A binder at this site has to cover greasy side chains while accommodating the charged and polar groups beside them, along with the backbone of a strand. The target is a RelE/StbE family mRNA interferase toxin from a type II toxin-antitoxin system of candidate phyla bacteria, and the binder is a nanobody.

Target sequence: MMNIRFHKNFEKQYKKLKKREQKKVQERLELFLKNPFNSQLNNHSLKGRYTDYRSINITGDLRAIYKFISEEECIFVVVDSHSNLYS

Starting nanobody: QLQLVESGGGLVQAGGSLRLSCTASGFVLIMGWFRQGPGKEREFVASISMASGTTYYADSVKGRFTISRDNAKNTLYLQMNSLKSEDTAVYYCATGNSAEALRGSIRGYLYWGKGTRVTVSS

Folding the sequences together gives this model.
Amino acid sequence: MMNIRFHKNFEKQYKKLKKREQKKVQERLELFLKNPFNSQLNNHSLKGRYTDYRSINITGDLRAIYKFISEEECIFVVVDSHSNLYS
Amino acid sequence: QLQLVESGGGLVQAGGSLRLSCTASGFVLIMGWFRQGPGKEREFVASISMASGTTYYADSVKGRFTISRDNAKNTLYLQMNSLKSEDTAVYYCATGNSAEALRGSIRGYLYWGKGTRVTVSS
């Protein structure tokens, strides 16, 4: 069973998003709760400076970054555009 | 630290109505109301997904209670109509970010308010 926590940075970035983007974040995180590896999420591991983190897609450009704290717990740390994350 | 603050409890006569409110201080996905009557275990009342607005109700309150939310205010509501003496309890606001919380299971709720007392008199 997966429990999700949210880092303060995630909450800060979420609050800056447009309302449509905020709604999409909530929809994708609900999908994540049901099945973290639903193909729509494109859930995958990251490398480089995000080693040990994973990404899910929120929109075509917007990503949410998380990591496992334990087998049943994860923390979401970032929600931002692909360009801002990897530029 | 995520905080949940309930309000709206009080004394009401049977057949009456009350509206409970709960404000969350941080990001939440699933919110719910639980209650604990005198000498009883804490029991599920209703839950809502903040994203979809999908709701669940305990059979004992279905048709009488309505759960709702206001995402802009990060606030959860419980409209309680046709109150009965058996609705007398401390009502707790709770939140969780898990599959168990989606199904209304108490184990899925990690953060709890202090509760607000509702007393229904004859």

All structures and outcomes here are computed, with each verdict coming from a prediction of the interface and none from an experiment. Numbering runs sequentially along each chain, without an antibody scheme.

At the start, binder Phe27 lies against target Phe6, Glu11, Tyr14, Gln26 and Leu29, while the binder's own Leu29 meets target Phe6, Leu29 and Leu33. Binder Asn97 pairs backbone to backbone with target Ile4, and binder Ser49 hydrogen-bonds to target Glu30. Every substitution is made in the best nanobody so far, called the parent.

## Variant 1: positions 29, 98, 102 and 107

Changing leucine 29 to glutamine, serine 98 to valine, leucine 102 to tryptophan and arginine 107 to phenylalanine is predicted to weaken binding greatly. The nanobody cannot be placed reliably. A polar amide may suit target Phe6, Leu29 and Leu33 poorly, but the four effects cannot be separated.

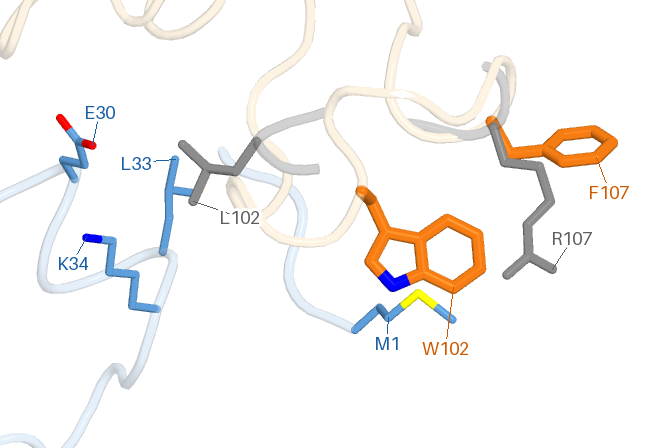
Leucine 102 to tryptophan and arginine 107 to phenylalanine are overlaid on the parent's pose, with old side chains gray, new ones orange, and target Met1, Glu30, Leu33 and Lys34 blue. Dashes in these pictures mark polar contacts in a single prediction; the text follows the consensus of the predictions, so the two can differ.

## Variant 2: position 98

Serine 98 to valine, on its own, comes out behind in the prediction. Valine keeps serine's contact with target Asn3 and also reaches Met1, so lost packing is no explanation. A hydroxyl may simply be a better neighbour for the asparagine amide.

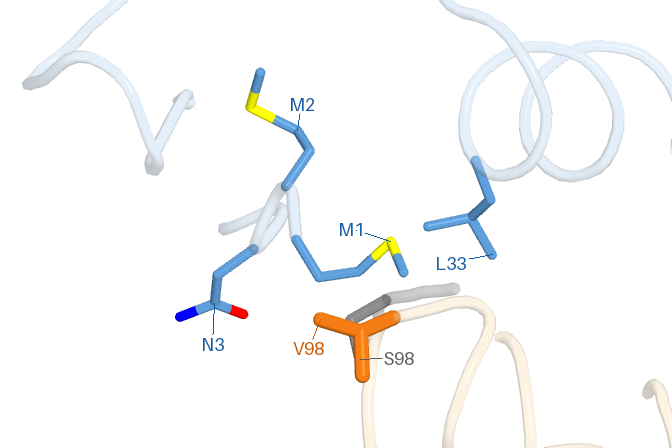
Serine 98 to valine is shown with target Met1, Met2, Asn3 and Leu33.

## Variant 3: position 27

With phenylalanine 27 to histidine, the modelled interaction gets weaker. Histidine still meets target Phe6, Tyr14 and Leu29, and adds a hydrogen bond to Gln26 and a backbone one to Glu11. Binder Val28 also bonds to target Gln26. These gains apparently fail to pay for putting a smaller, more polar ring among hydrophobic neighbours.

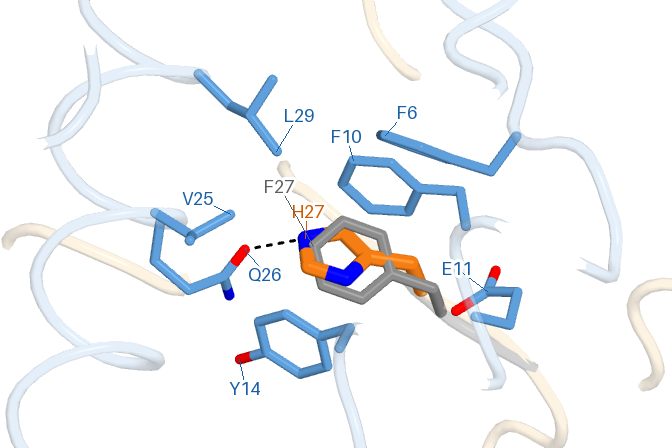
Phenylalanine 27 to histidine appears among target Phe6, Glu11, Tyr14, Gln26 and Leu29.

## Variant 4: position 102

Leucine 102 to aspartate leaves predicted binding about the same. Contact with target Lys34 disappears, while binder Ile30 reaches target Leu33 and binder Leu110 reaches target Asn3. Either the old contact matters little or the new ones compensate. The parent stays.

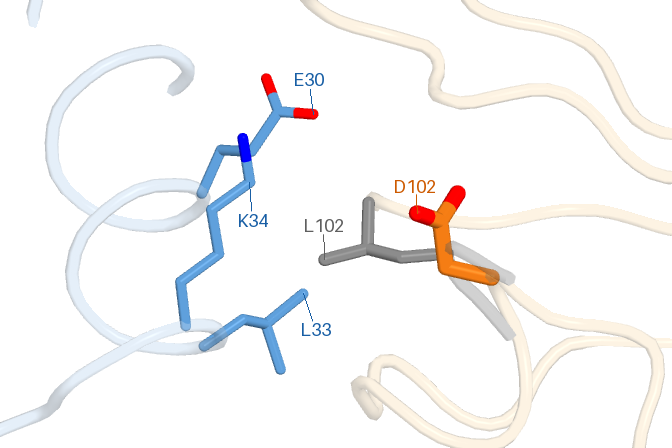
Leucine 102 to aspartate is drawn with target Glu30, Leu33 and Lys34.

## Variant 5: position 100

Glutamate 100 to valine comes out roughly level in the prediction and is not kept. Both side chains rest against target Met1, suggesting that this contact does not depend on charge.

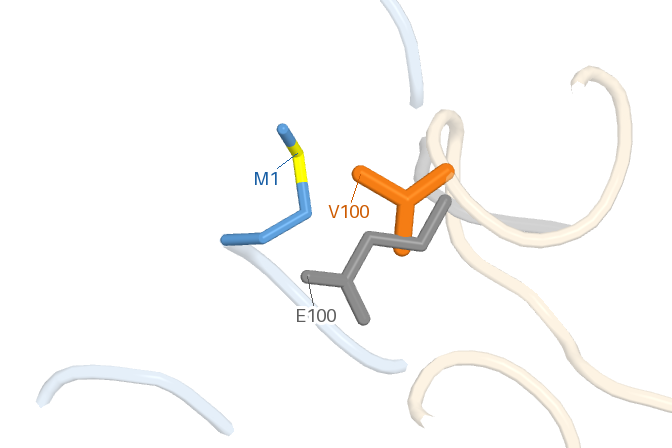
Glutamate 100 to valine is shown beside target Met1.

## Variant 6: position 99

Alanine 99 to leucine is predicted to strengthen binding. Alanine only grazes target Met2 and Leu33, whereas leucine settles against Met1, Leu33 and Lys34. The longer side chain probably covers nonpolar surface that a methyl group cannot reach, outweighing the contact lost between binder Leu29 and target Leu33. This variant becomes the parent.

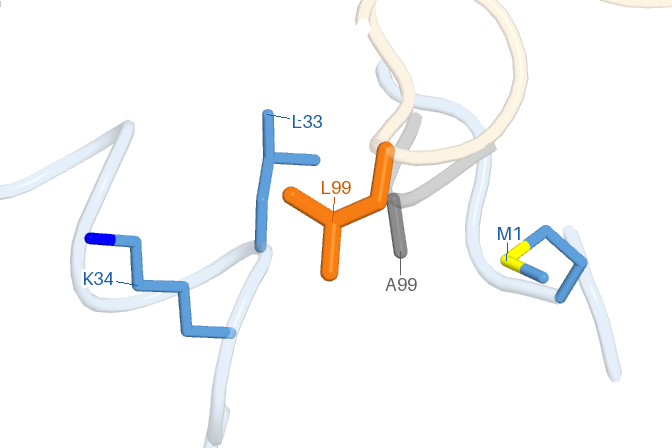
Alanine 99 to leucine appears with target Met1, Leu33 and Lys34.

## Variant 7: position 26

The modelled interaction gets stronger with glycine 26 to arginine. Glycine scarcely reaches target Glu11, but arginine lies against it and forms a salt bridge, the likely source of the gain. Binder Asn71 also picks up a hydrogen bond to target Gln26. Arg26 joins Leu99 in the parent.

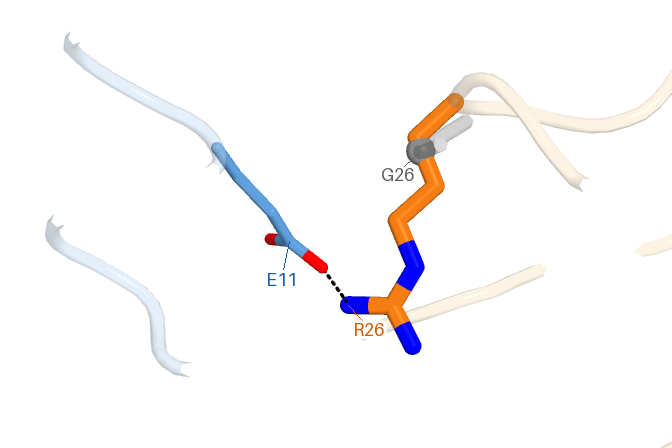
Glycine 26 to arginine is drawn beside target Glu11.

## Variant 8: positions 26, 49, 51 and 52

Together, arginine 26 to asparagine, serine 49 to valine, alanine 51 to lysine and serine 52 to leucine fall far behind in the prediction. No dependable pose emerges. The variant removes the charge paired with target Glu11 and both hydroxyls facing target Glu30, and any of these losses could contribute.

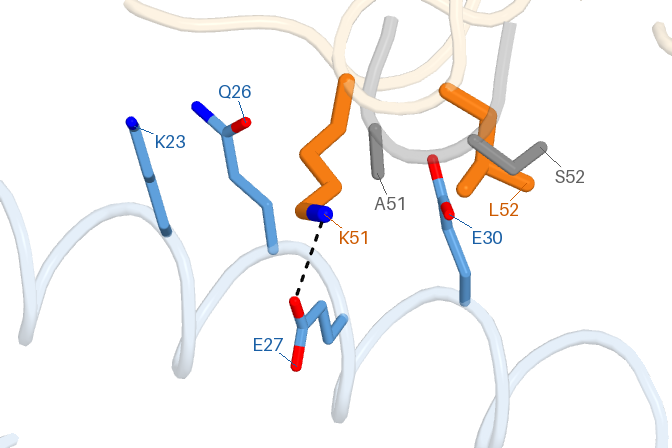
Alanine 51 to lysine and serine 52 to leucine are shown with target Lys23, Gln26, Glu27 and Glu30.

## Variant 9: position 27

Phenylalanine 27 to tyrosine is predicted to weaken binding. The ring keeps target Tyr14 and Gln26 but loses Phe6 and Phe10, although binder Leu29 gains target Ile4. As with histidine, a polar group on this ring seems to fit the aromatic pocket poorly.

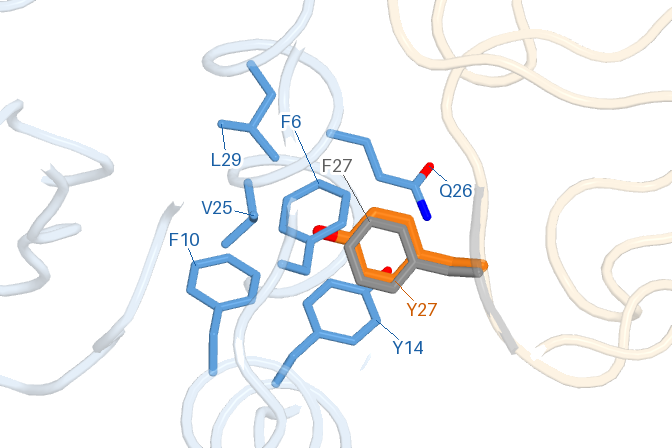
Phenylalanine 27 to tyrosine appears among target Phe6, Phe10, Tyr14 and Gln26.

## Variant 10: positions 26, 51, 99 and 110

Combining arginine 26 to glycine, alanine 51 to serine, leucine 99 to proline and leucine 110 to aspartate makes the modelled interaction much weaker. The salt bridge to target Glu11 goes, and binder position 99 retains only target Met1. Binder Ser51 gains a hydrogen bond to target Glu30, but binder Ser52 and Asn71 lose theirs. Giving up both earlier gains plausibly contributes.

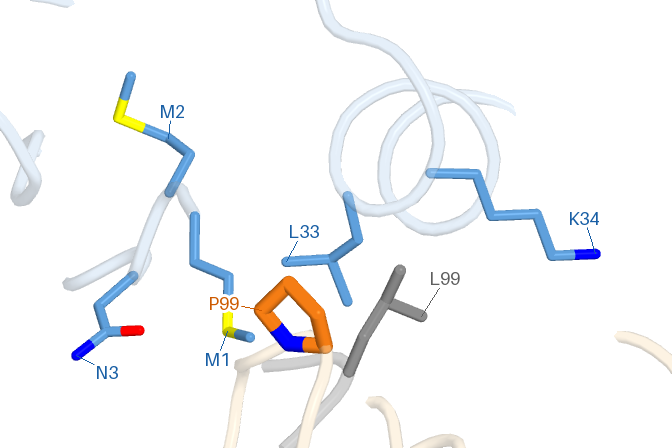
Leucine 99 to proline is drawn with target Met1, Met2, Asn3, Leu33 and Lys34.

## Variant 11: positions 26, 50, 98 and 99

A variant carrying arginine 26 to glycine, methionine 50 to tryptophan, serine 98 to threonine and leucine 99 to proline comes out behind in the prediction. It loses the salt bridge and the hydrogen bonds of binder Ser49 and Asn71. Proline meets target Met2 and Leu33, while tryptophan and threonine add no partners. New contacts from binder Ala51 to target Glu27 and binder Leu102 to target Lys34 may soften the loss.

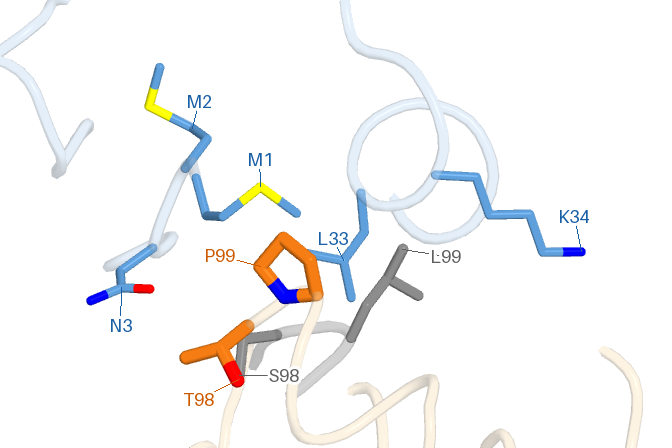
Leucine 99 to proline and serine 98 to threonine appear with target Met1, Met2, Asn3, Leu33 and Lys34.

## Variant 12: position 99

Leucine 99 to proline alone is predicted to weaken binding sharply. Contact with target Leu33 survives, but Met1 and Lys34 are lost. Proline's short reach and constrained backbone probably suit this loop badly. The milder loss in variant 11 suggests that its cost depends on the accompanying substitutions.

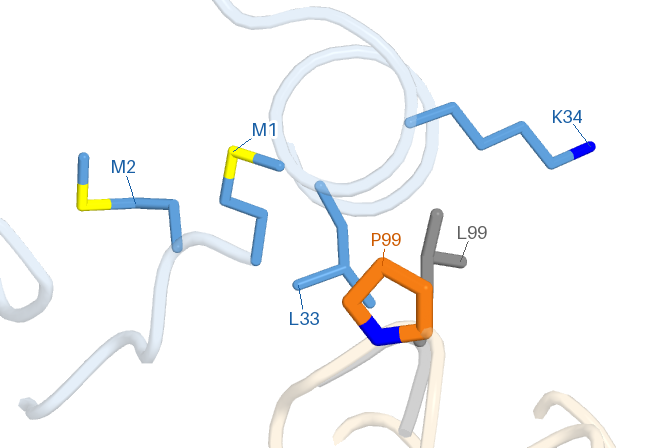
Leucine 99 to proline is shown with target Met1, Met2, Leu33 and Lys34.

## Variant 13: positions 49, 51, 100 and 103

With serine 49 to tyrosine, alanine 51 to tryptophan, glutamate 100 to lysine and arginine 103 to leucine, the modelled interaction gets far weaker. The pose is too uncertain to read. Large rings replacing small residues beside target Gln26 and Glu30 might crowd the helix, though no substitution is isolated here.

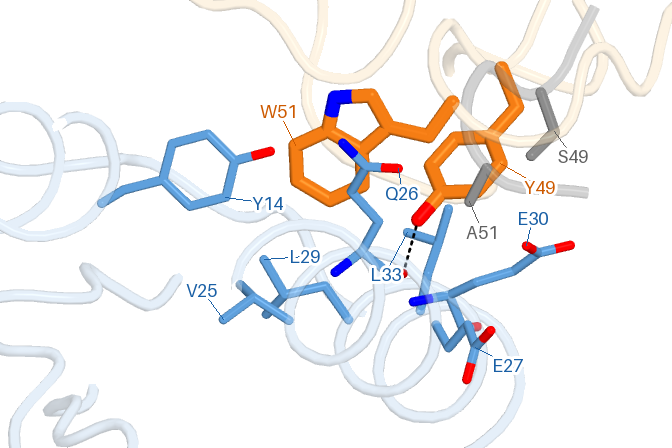
Alanine 51 to tryptophan and serine 49 to tyrosine are drawn with target residues including Gln26, Glu27 and Glu30.

## Variant 14: position 29

Leucine 29 to phenylalanine lands far behind in the prediction. The ring keeps target Leu29 and reaches Gln26, Glu30 and Leu33, but gives up Phe6. Binder Asn71 also loses its hydrogen bond. Both side chains are hydrophobic, so shape is the likely difficulty: touching more neighbours need not mean fitting better.

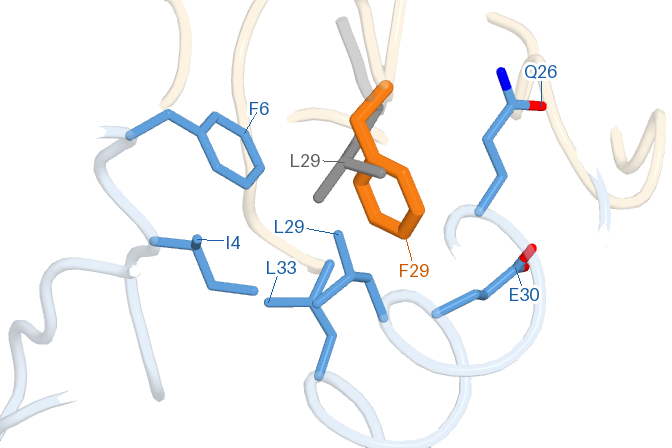
Leucine 29 to phenylalanine appears among target Phe6, Gln26, Leu29, Glu30 and Leu33.

## Variant 15: position 100

Glutamate 100 to serine leaves the modelled interaction essentially unchanged, and the parent stays. Either residue only brushes target Met1. Together with the valine result, this suggests a tolerant position at the rim.

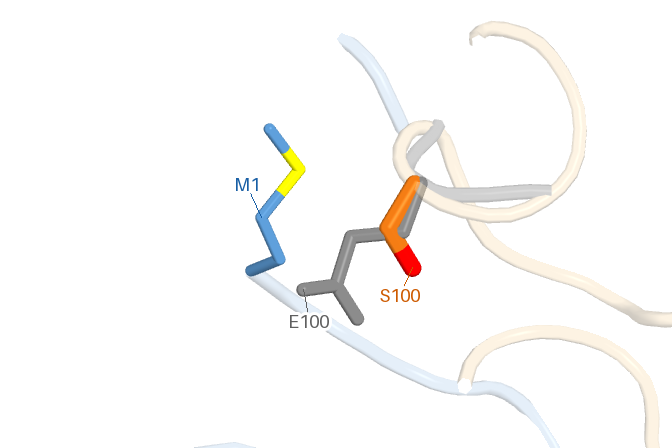
Glutamate 100 to serine is shown beside target Met1.

## Variant 16: position 29

Leucine 29 to aspartate is predicted to weaken binding severely. Leucine sits against target Phe6 and Leu29, whereas the variant has no trustworthy placement. Stripping water from a carboxylate is costly, and these nonpolar neighbours presumably offer little in return.

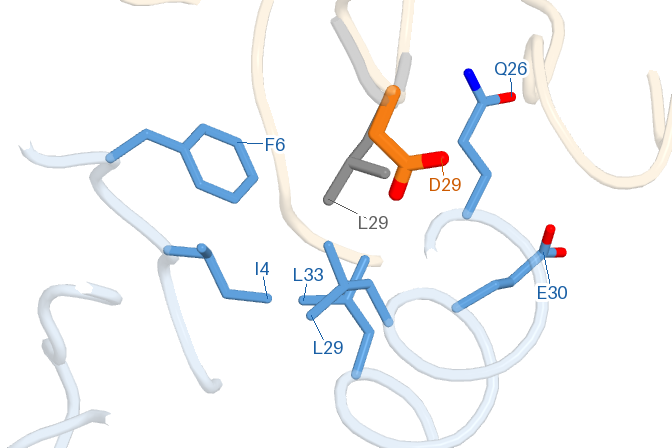
Leucine 29 to aspartate is overlaid on the parent's pose among target residues including Phe6, Leu29 and Leu33.

## Variant 17: positions 28, 51, 105 and 111

Valine 28 to threonine, alanine 51 to histidine, serine 105 to glycine and tyrosine 111 to aspartate together come out ahead in the prediction. Where alanine meets only target Gln26, histidine extends to Glu27 and Glu30, with a backbone hydrogen bond to the latter. Binder Leu29 regains target Leu33, while binder Ser49 loses its bond to target Glu30. The other three substitutions make no lasting contact, so histidine is a plausible contributor, but its effect is not isolated. All four pass into the parent.

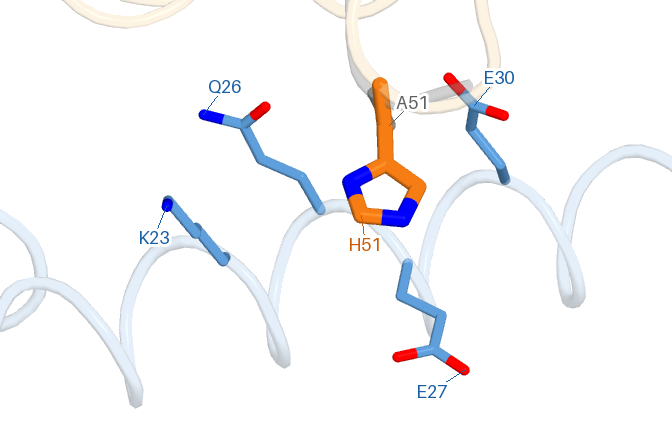
Alanine 51 to histidine is drawn with target Lys23, Gln26, Glu27 and Glu30.

## Variant 18: positions 49 to 52

Changing serine 49 to arginine, methionine 50 to histidine, histidine 51 to asparagine and serine 52 to asparagine makes the modelled interaction much weaker. Binder Arg49 gains a salt bridge to target Glu30, and binder His50 a hydrogen bond to target Tyr14. However, binder positions 51 and 52 lose their hydrogen bonds to target Glu30, and binder Leu29 and Leu99 both leave target Leu33. The new pairings apparently cannot replace that fit.

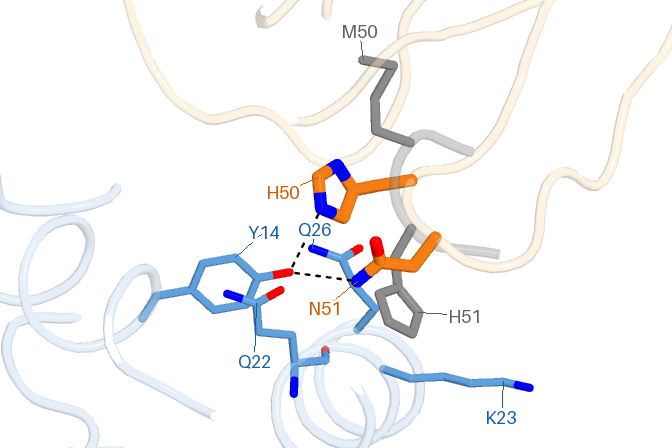
Histidine 51 to asparagine and methionine 50 to histidine appear with target Tyr14, Gln22, Lys23 and Gln26, with the parent overlaid on the variant's pose.

## What the predictions favor

The best design is variant 17, which has a confidently modelled interface and comes out far ahead of the start in the prediction. It carries Arg26, Thr28, His51, Leu99, Gly105 and Asp111.

Final nanobody: QLQLVESGGGLVQAGGSLRLSCTASRFTLIMGWFRQGPGKEREFVASISMHSGTTYYADSVKGRFTISRDNAKNTLYLQMNSLKSEDTAVYYCATGNSLEALRGGIRGYLDWGKGTRVTVSS

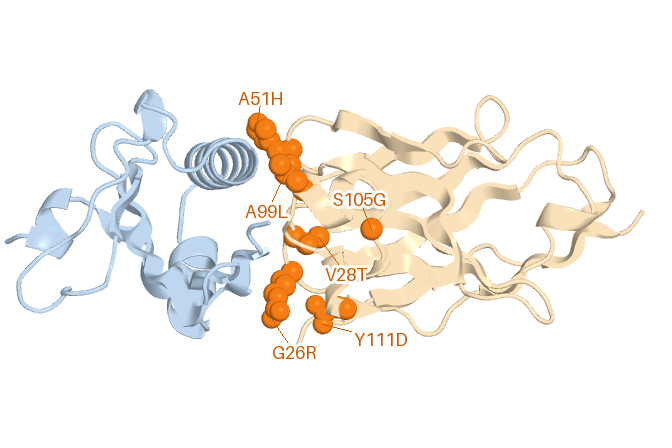
The final complex shows the target in pale blue and the binder in pale orange, with side chains that differ from the start as orange spheres.

The predictions favor a closely fitted hydrophobic centre. Binder Phe27 sits against target Phe6, Phe10 and Tyr14, binder Leu29 against target Phe6, Leu29 and Leu33, and binder Leu99 against target Leu33 and Lys34.

Around that centre, they favor arginine at binder position 26 to pair with target Glu11. Binder His51 and Ser52 engage target Glu30, although both are tested only in combinations. Binder Ser98 is preferred to valine beside target Asn3. Binder Asn71 and Asn97 hydrogen-bond to target Gln26 and Ile4 respectively, but are never varied. Binder positions 100 and 102 tolerate the single substitutions tried.

On the binder, the predictions argue against polar rings at 27, a bulky ring or negative charge at 29, proline at 99, and wholesale replacement of positions 49 to 52. They favor added polar contacts where the hydrophobic centre stays well packed.